# Reviewing nanobody swaps against an Xre/MbcA/ParS-like antitoxin domain

An arginine stands out on the target, the antitoxin Xre/MbcA/ParS-like toxin-binding domain-containing protein from Paraburkholderia. It projects from a helix between a tryptophan and the nanobody's loops, offering both a positive charge and a long flank to lean on. The starting binder is a 112-residue nanobody (VHH) that meets this helix, a second helix near the N terminus and the adjoining loops.

Target sequence: MESDRDESRRVSINFRDELLAKDWPDAKRVAESAGIQPGSNPDQYLGHLRSSGAMLGVWSAPERAYRYPDFQFNSYGALRTEVSDLLKLLPSDEEDRGGWRRVFWLYSPHALLNGETPAHVFVIEPQRVLDAARREFGEPNECW

Starting nanobody: EVQLVESGGGLVQAGGSLRLSCVASGITVGLSFLAWYRQPPGNERDWVATIFNERTYYADSVKGRFTVSRDNAKNTLYLQMNSLEPEDTATYYCWDFFSDIWGQGTLVTVSS

This is the structural model for those sequences.
Amino acid sequence: MESDRDESRRVSINFRDELLAKDWPDAKRVAESAGIQPGSNPDQYLGHLRSSGAMLGVWSAPERAYRYPDFQFNSYGALRTEVSDLLKLLPSDEEDRGGWRRVFWLYSPHALLNGETPAHVFVIEPQRVLDAARREFGEPNECW
Amino acid sequence: EVQLVESGGGLVQAGGSLRLSCVASGITVGLSFLAWYRQPPGNERDWVATIFNERTYYADSVKGRFTVSRDNAKNTLYLQMNSLEPEDTATYYCWDFFSDIWGQGTLVTVSS
């Protein structure tokens, strides 16, 4: 059995590919489900929502398009009101145009959530996810 | 611009300890899939340890001796290396999966 010299890269790529296989909606599908009439360009409309911090999208290089993770939408396809609050708590990097740093966090198990993913818990108990994000990325508590 | 800068390398005797640092800018360490790799002289780069979220992973050759950690407030990744052996001699690099950026490396030499 050979050791894999680049195991970390392979694990990371496999996880990203697994998430892309979830077939999250594109901009047109999001707009249709939410009853939004974005004029002639749903991609431009949702692009504005991404840039303003109202919605999270990930760039799919194979498809050359953004996909919108499903944790954000209720069963009717409407955007959950807590999404913008969550995105304000998750750090935004200069080069986070692809959205993947936040999505990896959202879809990975987290100890503060008893080993469940933030994306799963957010659908049921969004305040627990907001609290976990605040504890991880907020200002440290002072000892005094 | 994304930068990763390693430090803390040096000469240490076998059995000794050393702590490496990787200071990041342009990315947030707490949202990053970060790893330490090492390149022994004349050999290919090998994986050492990974940290992502609250999970850590180690190559079998360093398990129990090395500890990867991070400090979100200082935006810094650490590698604590204990019980060092001459075969741990290498240039150590930190790496961020999302940006695919490597640091410049820091040399660790373990003498017998």

All structures and binding outcomes here are computed, and none has been measured. Numbering runs sequentially along each chain and follows no antibody scheme.

The arginine is target R101, and binder CDR1 and CDR3 converge on it. CDR2 reaches the target loop from P109 to A111, while the framework lies against the N-terminal helix. Each candidate carries a swap in the binder and is compared with the reference, the best design up to that point.

## S99D

The S99D variant, set against the reference, is predicted to be a weaker binder. In CDR3, S99 only grazes target R101. An aspartate might seem a natural partner for that arginine, but the candidate has no reliable pose, so contacts cannot explain the loss. The starting design remains the reference.

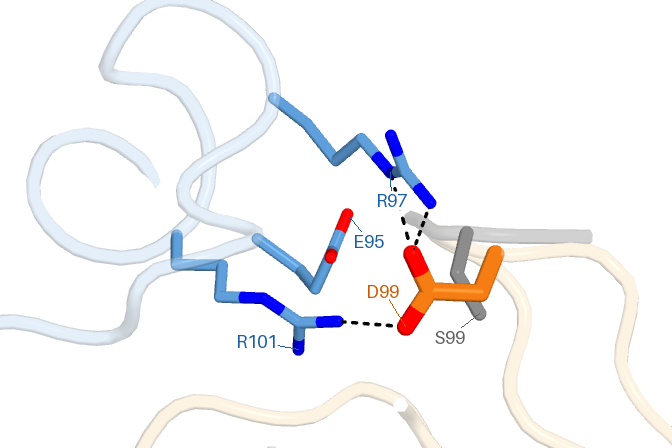
Binder swap S99D near target E95, R97 and R101, with the old side chain in gray, the new one in orange and target residues in blue. Only one of the repeated predictions is pictured each time, with dashes for its possible hydrogen bonds; the text counts only contacts that most of the models share.

## F98E

As a variant of the reference, F98E is expected to bind more weakly. The CDR3 phenylalanine rests against target W100, R101 and F104, and with glutamate the complex cannot be placed with confidence. A charged side chain is probably a poor substitute for a ring among aromatic neighbours, even with an arginine close by.

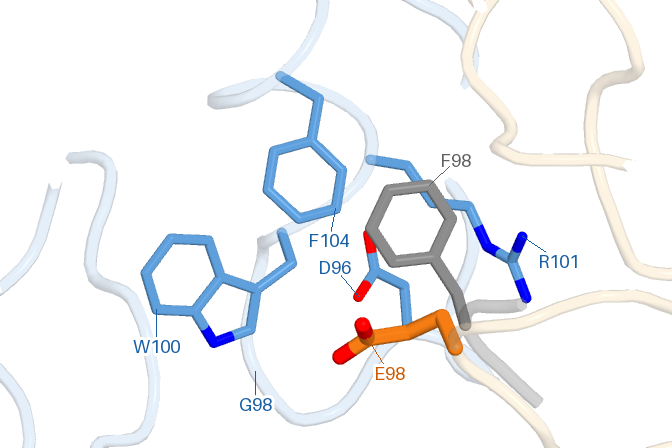
Binder swap F98E with target W100, R101 and F104.

## D100T

I read D100T as a loss for predicted binding. Binder D100, in CDR3, forms a salt bridge with target R9, which neutral threonine cannot do. The candidate gives no dependable pose, however, so the decline cannot be pinned on that missing bridge.

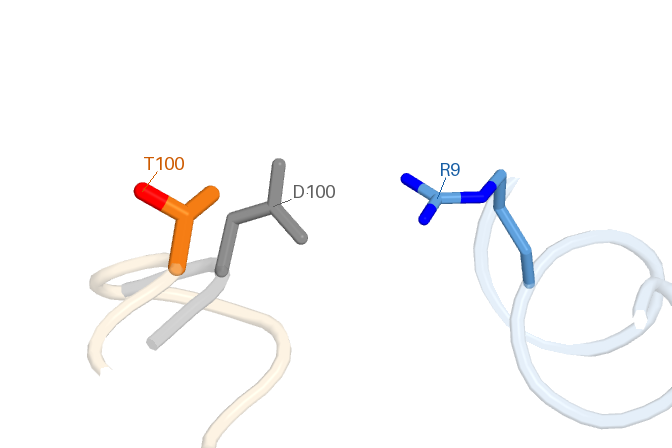
Binder swap D100T beside target R9.

## E54G

Modelled binding strength for E54G seems lower than for the reference. In CDR2, E54 lies against target H110 and A111 and hydrogen bonds to the A111 backbone, although it also sits near the like-charged target E136. The glycine candidate has no settled pose. Losing the side chain's hold, or loosening the loop, may cost more than relieving the repulsion returns.

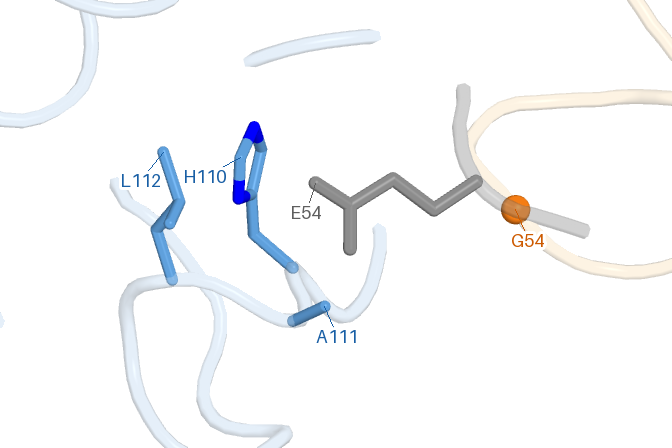
Binder swap E54G with target H110, A111 and L112.

## N53V

N53V is likely beneficial for predicted binding, relative to the reference. This CDR2 asparagine hydrogen bonds to the backbone of target P109, whereas valine nestles against target W105, S108 and H110. Elsewhere, binder R55 loses contact with target P109, and binder W95 with target S8. A compact nonpolar group beside the tryptophan appears to be worth more than what is given up. N53V becomes the reference.

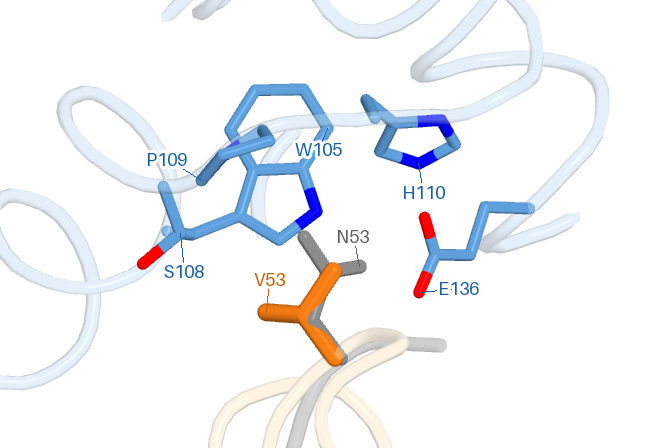
Binder swap N53V among target W105, S108, P109, H110 and E136.

## E54M

Set against the reference, the E54M variant is a weaker binder in the model. Methionine keeps the contacts with target H110 and A111 and adds P109, while binder W95 regains target S8. The hydrogen bond to the A111 backbone disappears, as it does with glycine, suggesting that extra packing cannot replace this polar anchor. E54 stays.

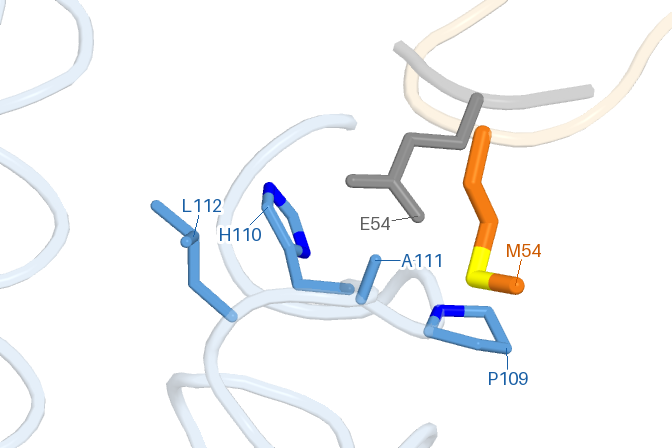
Binder swap E54M with target P109, H110, A111 and L112.

## F33S

As a variant of the reference, F33S is predicted to be a much stronger binder. In CDR1, the phenylalanine presses against target V11, S12 and F104. The far smaller serine hydrogen bonds to target S12. Binder L31 also gains contact with target R101, while binder T50 stops packing against target S8.

The ring may have been crowding this spot, so that a small polar group lets CDR1 sit more comfortably. The reference now carries N53V+F33S.

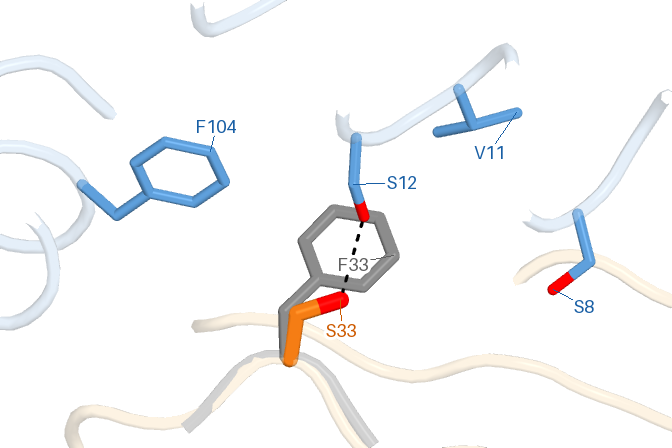
Binder swap F33S with target S8, V11, S12 and F104.

## D96S

As I see it, D96S is a large loss for computed binding. Binder D96, in CDR3, forms a salt bridge with target R101, and serine keeps no lasting contact with the target. A new backbone hydrogen bond from binder F98 to target R97 does not make up the difference. The charge pair appears central to the interface, and D96 is kept.

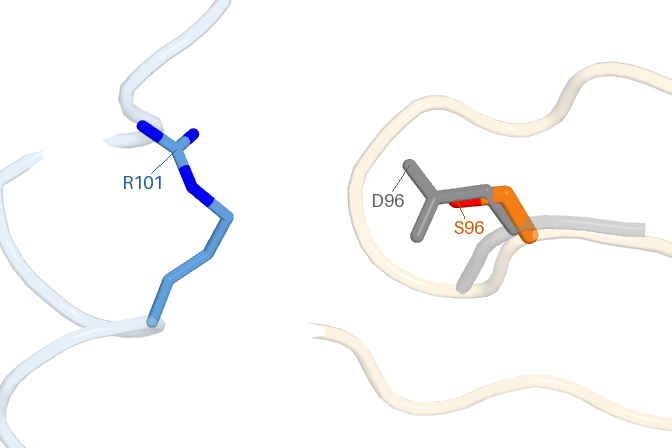
Binder swap D96S beside target R101.

## F52L

Predicted binding strength for F52L seems higher than for the reference. At this CDR2 position, phenylalanine and leucine touch the same target residues, V11, F15 and F104, so the change shows in the neighbours. Binder V53 gains target F104, and binder R55 returns to target P109. Binder E54 loses its packing against target A111 and again comes close to target E136.

The smaller leucine plausibly fills the hydrophobic patch while leaving the loop room to settle. The reference becomes N53V+F33S+F52L.

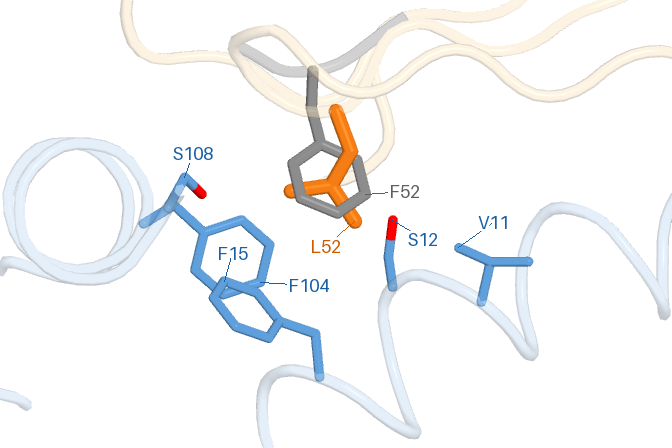
Binder swap F52L among target V11, S12, F15, F104 and S108.

## T56I

Relative to the reference, T56I is likely neutral for modelled binding. Neither threonine nor isoleucine makes steady contact with the target from this CDR2 position, so the added hydrophobic surface has no obvious partner. Binder T50 recovers its packing against target S8, to no clear effect. The swap is not carried forward.

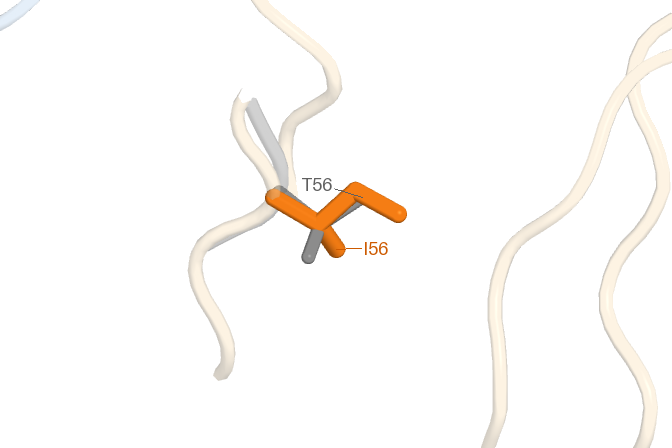
Binder swap T56I, with no target residue near enough to be drawn.

## D100Y

The D100Y variant comes out of the prediction as roughly equivalent to the reference. Tyrosine gives up the salt bridge to target R9 and finds no stable contact in its place. The bridge therefore looks dispensable in this background. Threonine's poorer result came on the starting design, and the contacts do not account for the difference. The reference is unchanged.

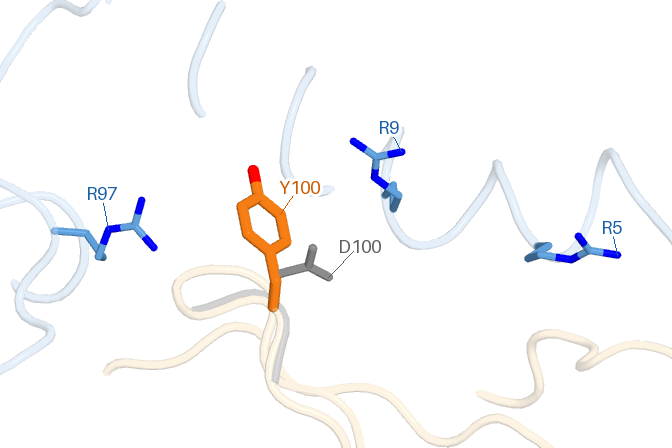
Binder swap D100Y with target R5, R9 and R97.

## S32R

As a variant of the reference, S32R is expected to be a far weaker binder. In CDR1, S32 hydrogen bonds to target R101, and the arginine candidate yields no trustworthy pose. The likely trouble is a long, positive side chain placed against another arginine, in space that a serine occupies. S32 stays.

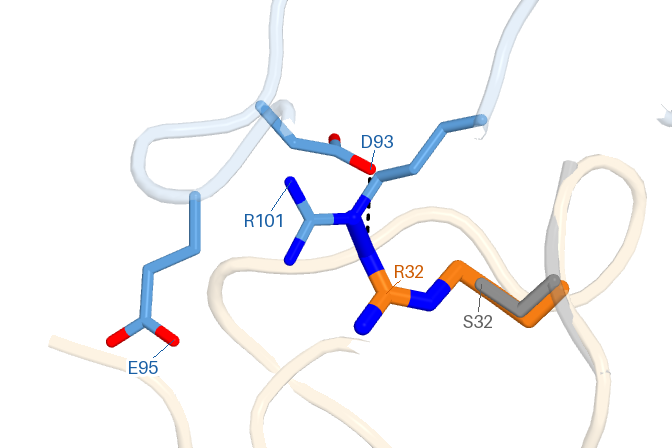
Binder swap S32R with target D93, E95 and R101.

## E54G with N53V+F33S+F52L

I take E54G to be a loss for predicted binding in this background too. This time there is a pose to inspect. Glutamate lies against target H110 and hydrogen bonds to the A111 backbone, while glycine only brushes target S108 and P109. That supports the idea that E54's hold on the loop outweighs its proximity to target E136.

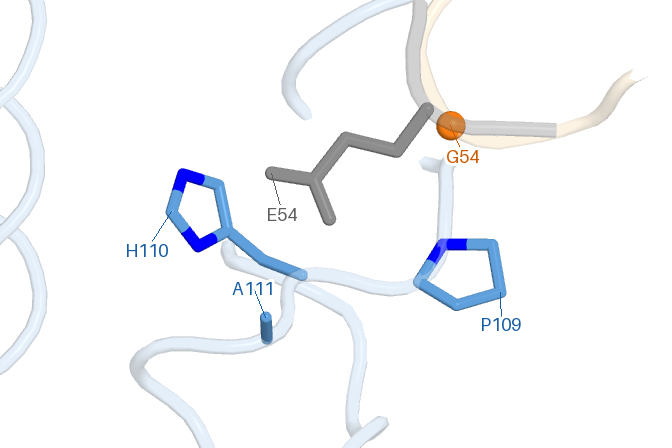
Binder swap E54G with target P109, H110 and A111.

## D100E

Computed binding strength for D100E seems level with the reference. The longer glutamate preserves the salt bridge with target R9, and binder framework residue W47 loses its contact with target D4. Together with the tyrosine result, this suggests a fairly tolerant position. The reference keeps D100.

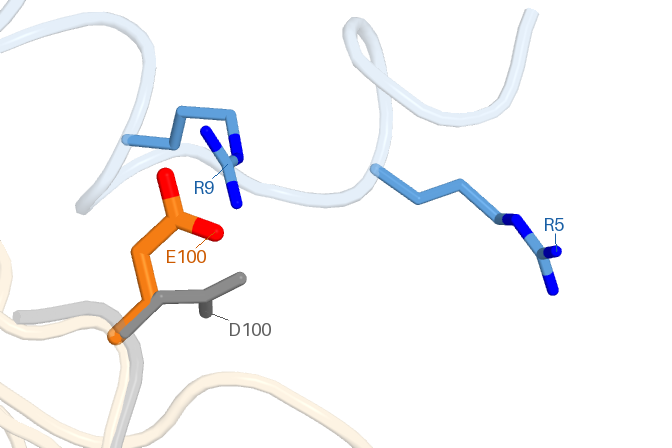
Binder swap D100E with target R5 and R9.

## S99T

S99T is likely neutral for predicted binding, relative to the reference. Serine makes only glancing contact with target E95, R97 and R101, while threonine rests against E95. A small uncharged residue seems sufficient here, and the nearby target glutamate could help explain why aspartate fares worse. S99 is retained.

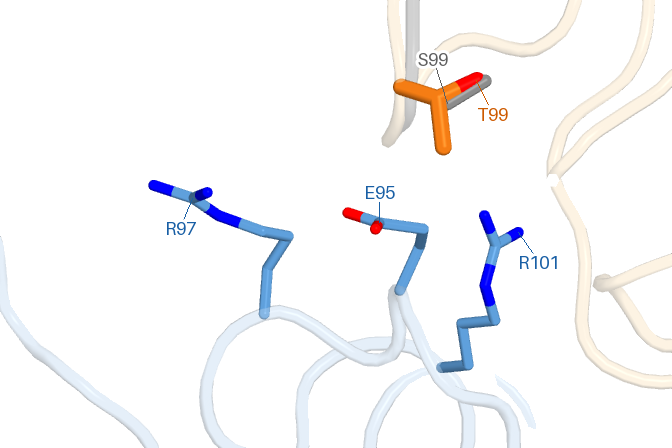
Binder swap S99T with target E95, R97 and R101.

## F98N

The F98N variant, set against the reference, is modelled as a weaker binder. Phenylalanine spans target R97, W100, R101 and F104, and its backbone hydrogen bonds to R97. Asparagine engages only R101, through packing and a hydrogen bond. Binder F97 picks up target F104, but this apparently cannot replace the ring's broad coverage. F98 stays.

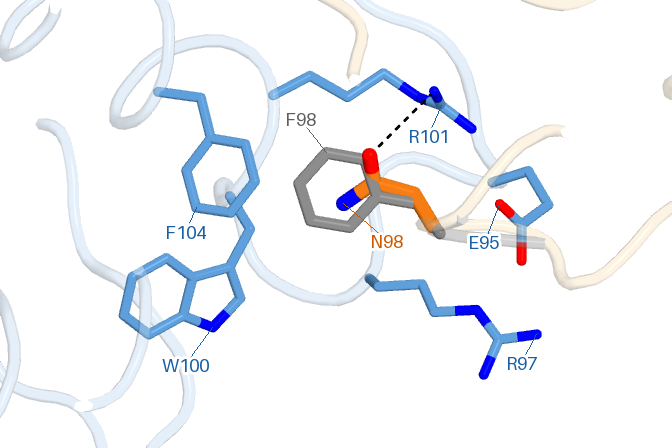
Binder swap F98N with target E95, R97, W100, R101 and F104.

## F98D

As a variant of the reference, F98D is also predicted to bind more weakly. Aspartate lies against target R101, forms a salt bridge with it and hydrogen bonds to the backbone of target R97. Binder F97 again reaches target F104, but position 98 loses both W100 and F104. Glutamate, asparagine and aspartate all fall short, which suggests that nonpolar packing matters more here than another polar link. The reference stands.

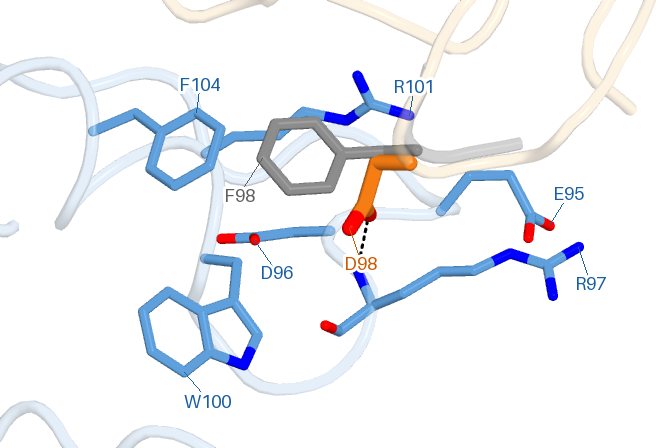
Binder swap F98D with target E95, R97, W100, R101 and F104.

## The resulting design

The best design overall is F33S+F52L+N53V. It is predicted to bind far better than the starting nanobody, and its interface is modelled with confidence.

Final sequence: EVQLVESGGGLVQAGGSLRLSCVASGITVGLSSLAWYRQPPGNERDWVATILVERTYYADSVKGRFTVSRDNAKNTLYLQMNSLEPEDTATYYCWDFFSDIWGQGTLVTVSS

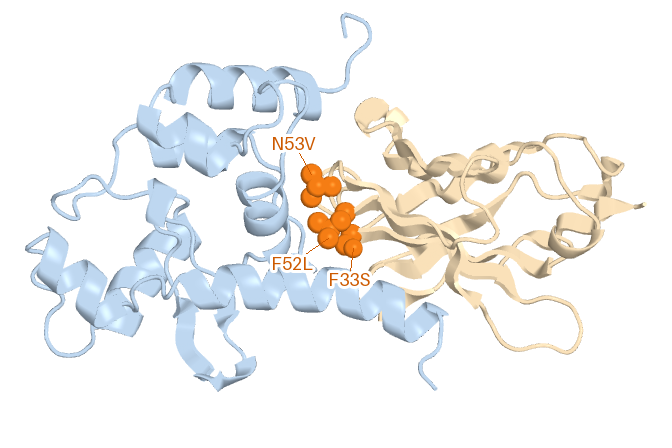
The whole final complex, with the target in pale blue, the binder in pale orange and the side chains that differ from the start as orange spheres.

## What this target wants from a binder

The predictions favor an acid at binder position 96 and a small hydrogen-bonding residue at 32, both directed at target R101. Removing that acid or putting arginine at 32 brings the largest predicted losses. Beside them, binder position 98 does best with its aromatic ring against target W100 and F104, and poorly with the acids and amide tried.

Around target F104, the predictions favor compact side chains. Serine at binder position 33 pairs with target S12 and gives the largest gain. Leucine at 52 covers target V11, F15 and F104, and valine at 53 meets target F104, W105 and S108. Phenylalanine appears bulkier than needed at both 33 and 52.

At binder position 54, the predictions favor keeping glutamate and its hydrogen bond to the target A111 backbone over either glycine or methionine. Positions 56, 99 and 100 show no predicted gain from the swaps tried, and aspartate at 99 and threonine at 100 are best avoided on the evidence of the starting design. Binder T28, L31, W47 and F97 also contribute to the modelled interface, but no candidate tests them.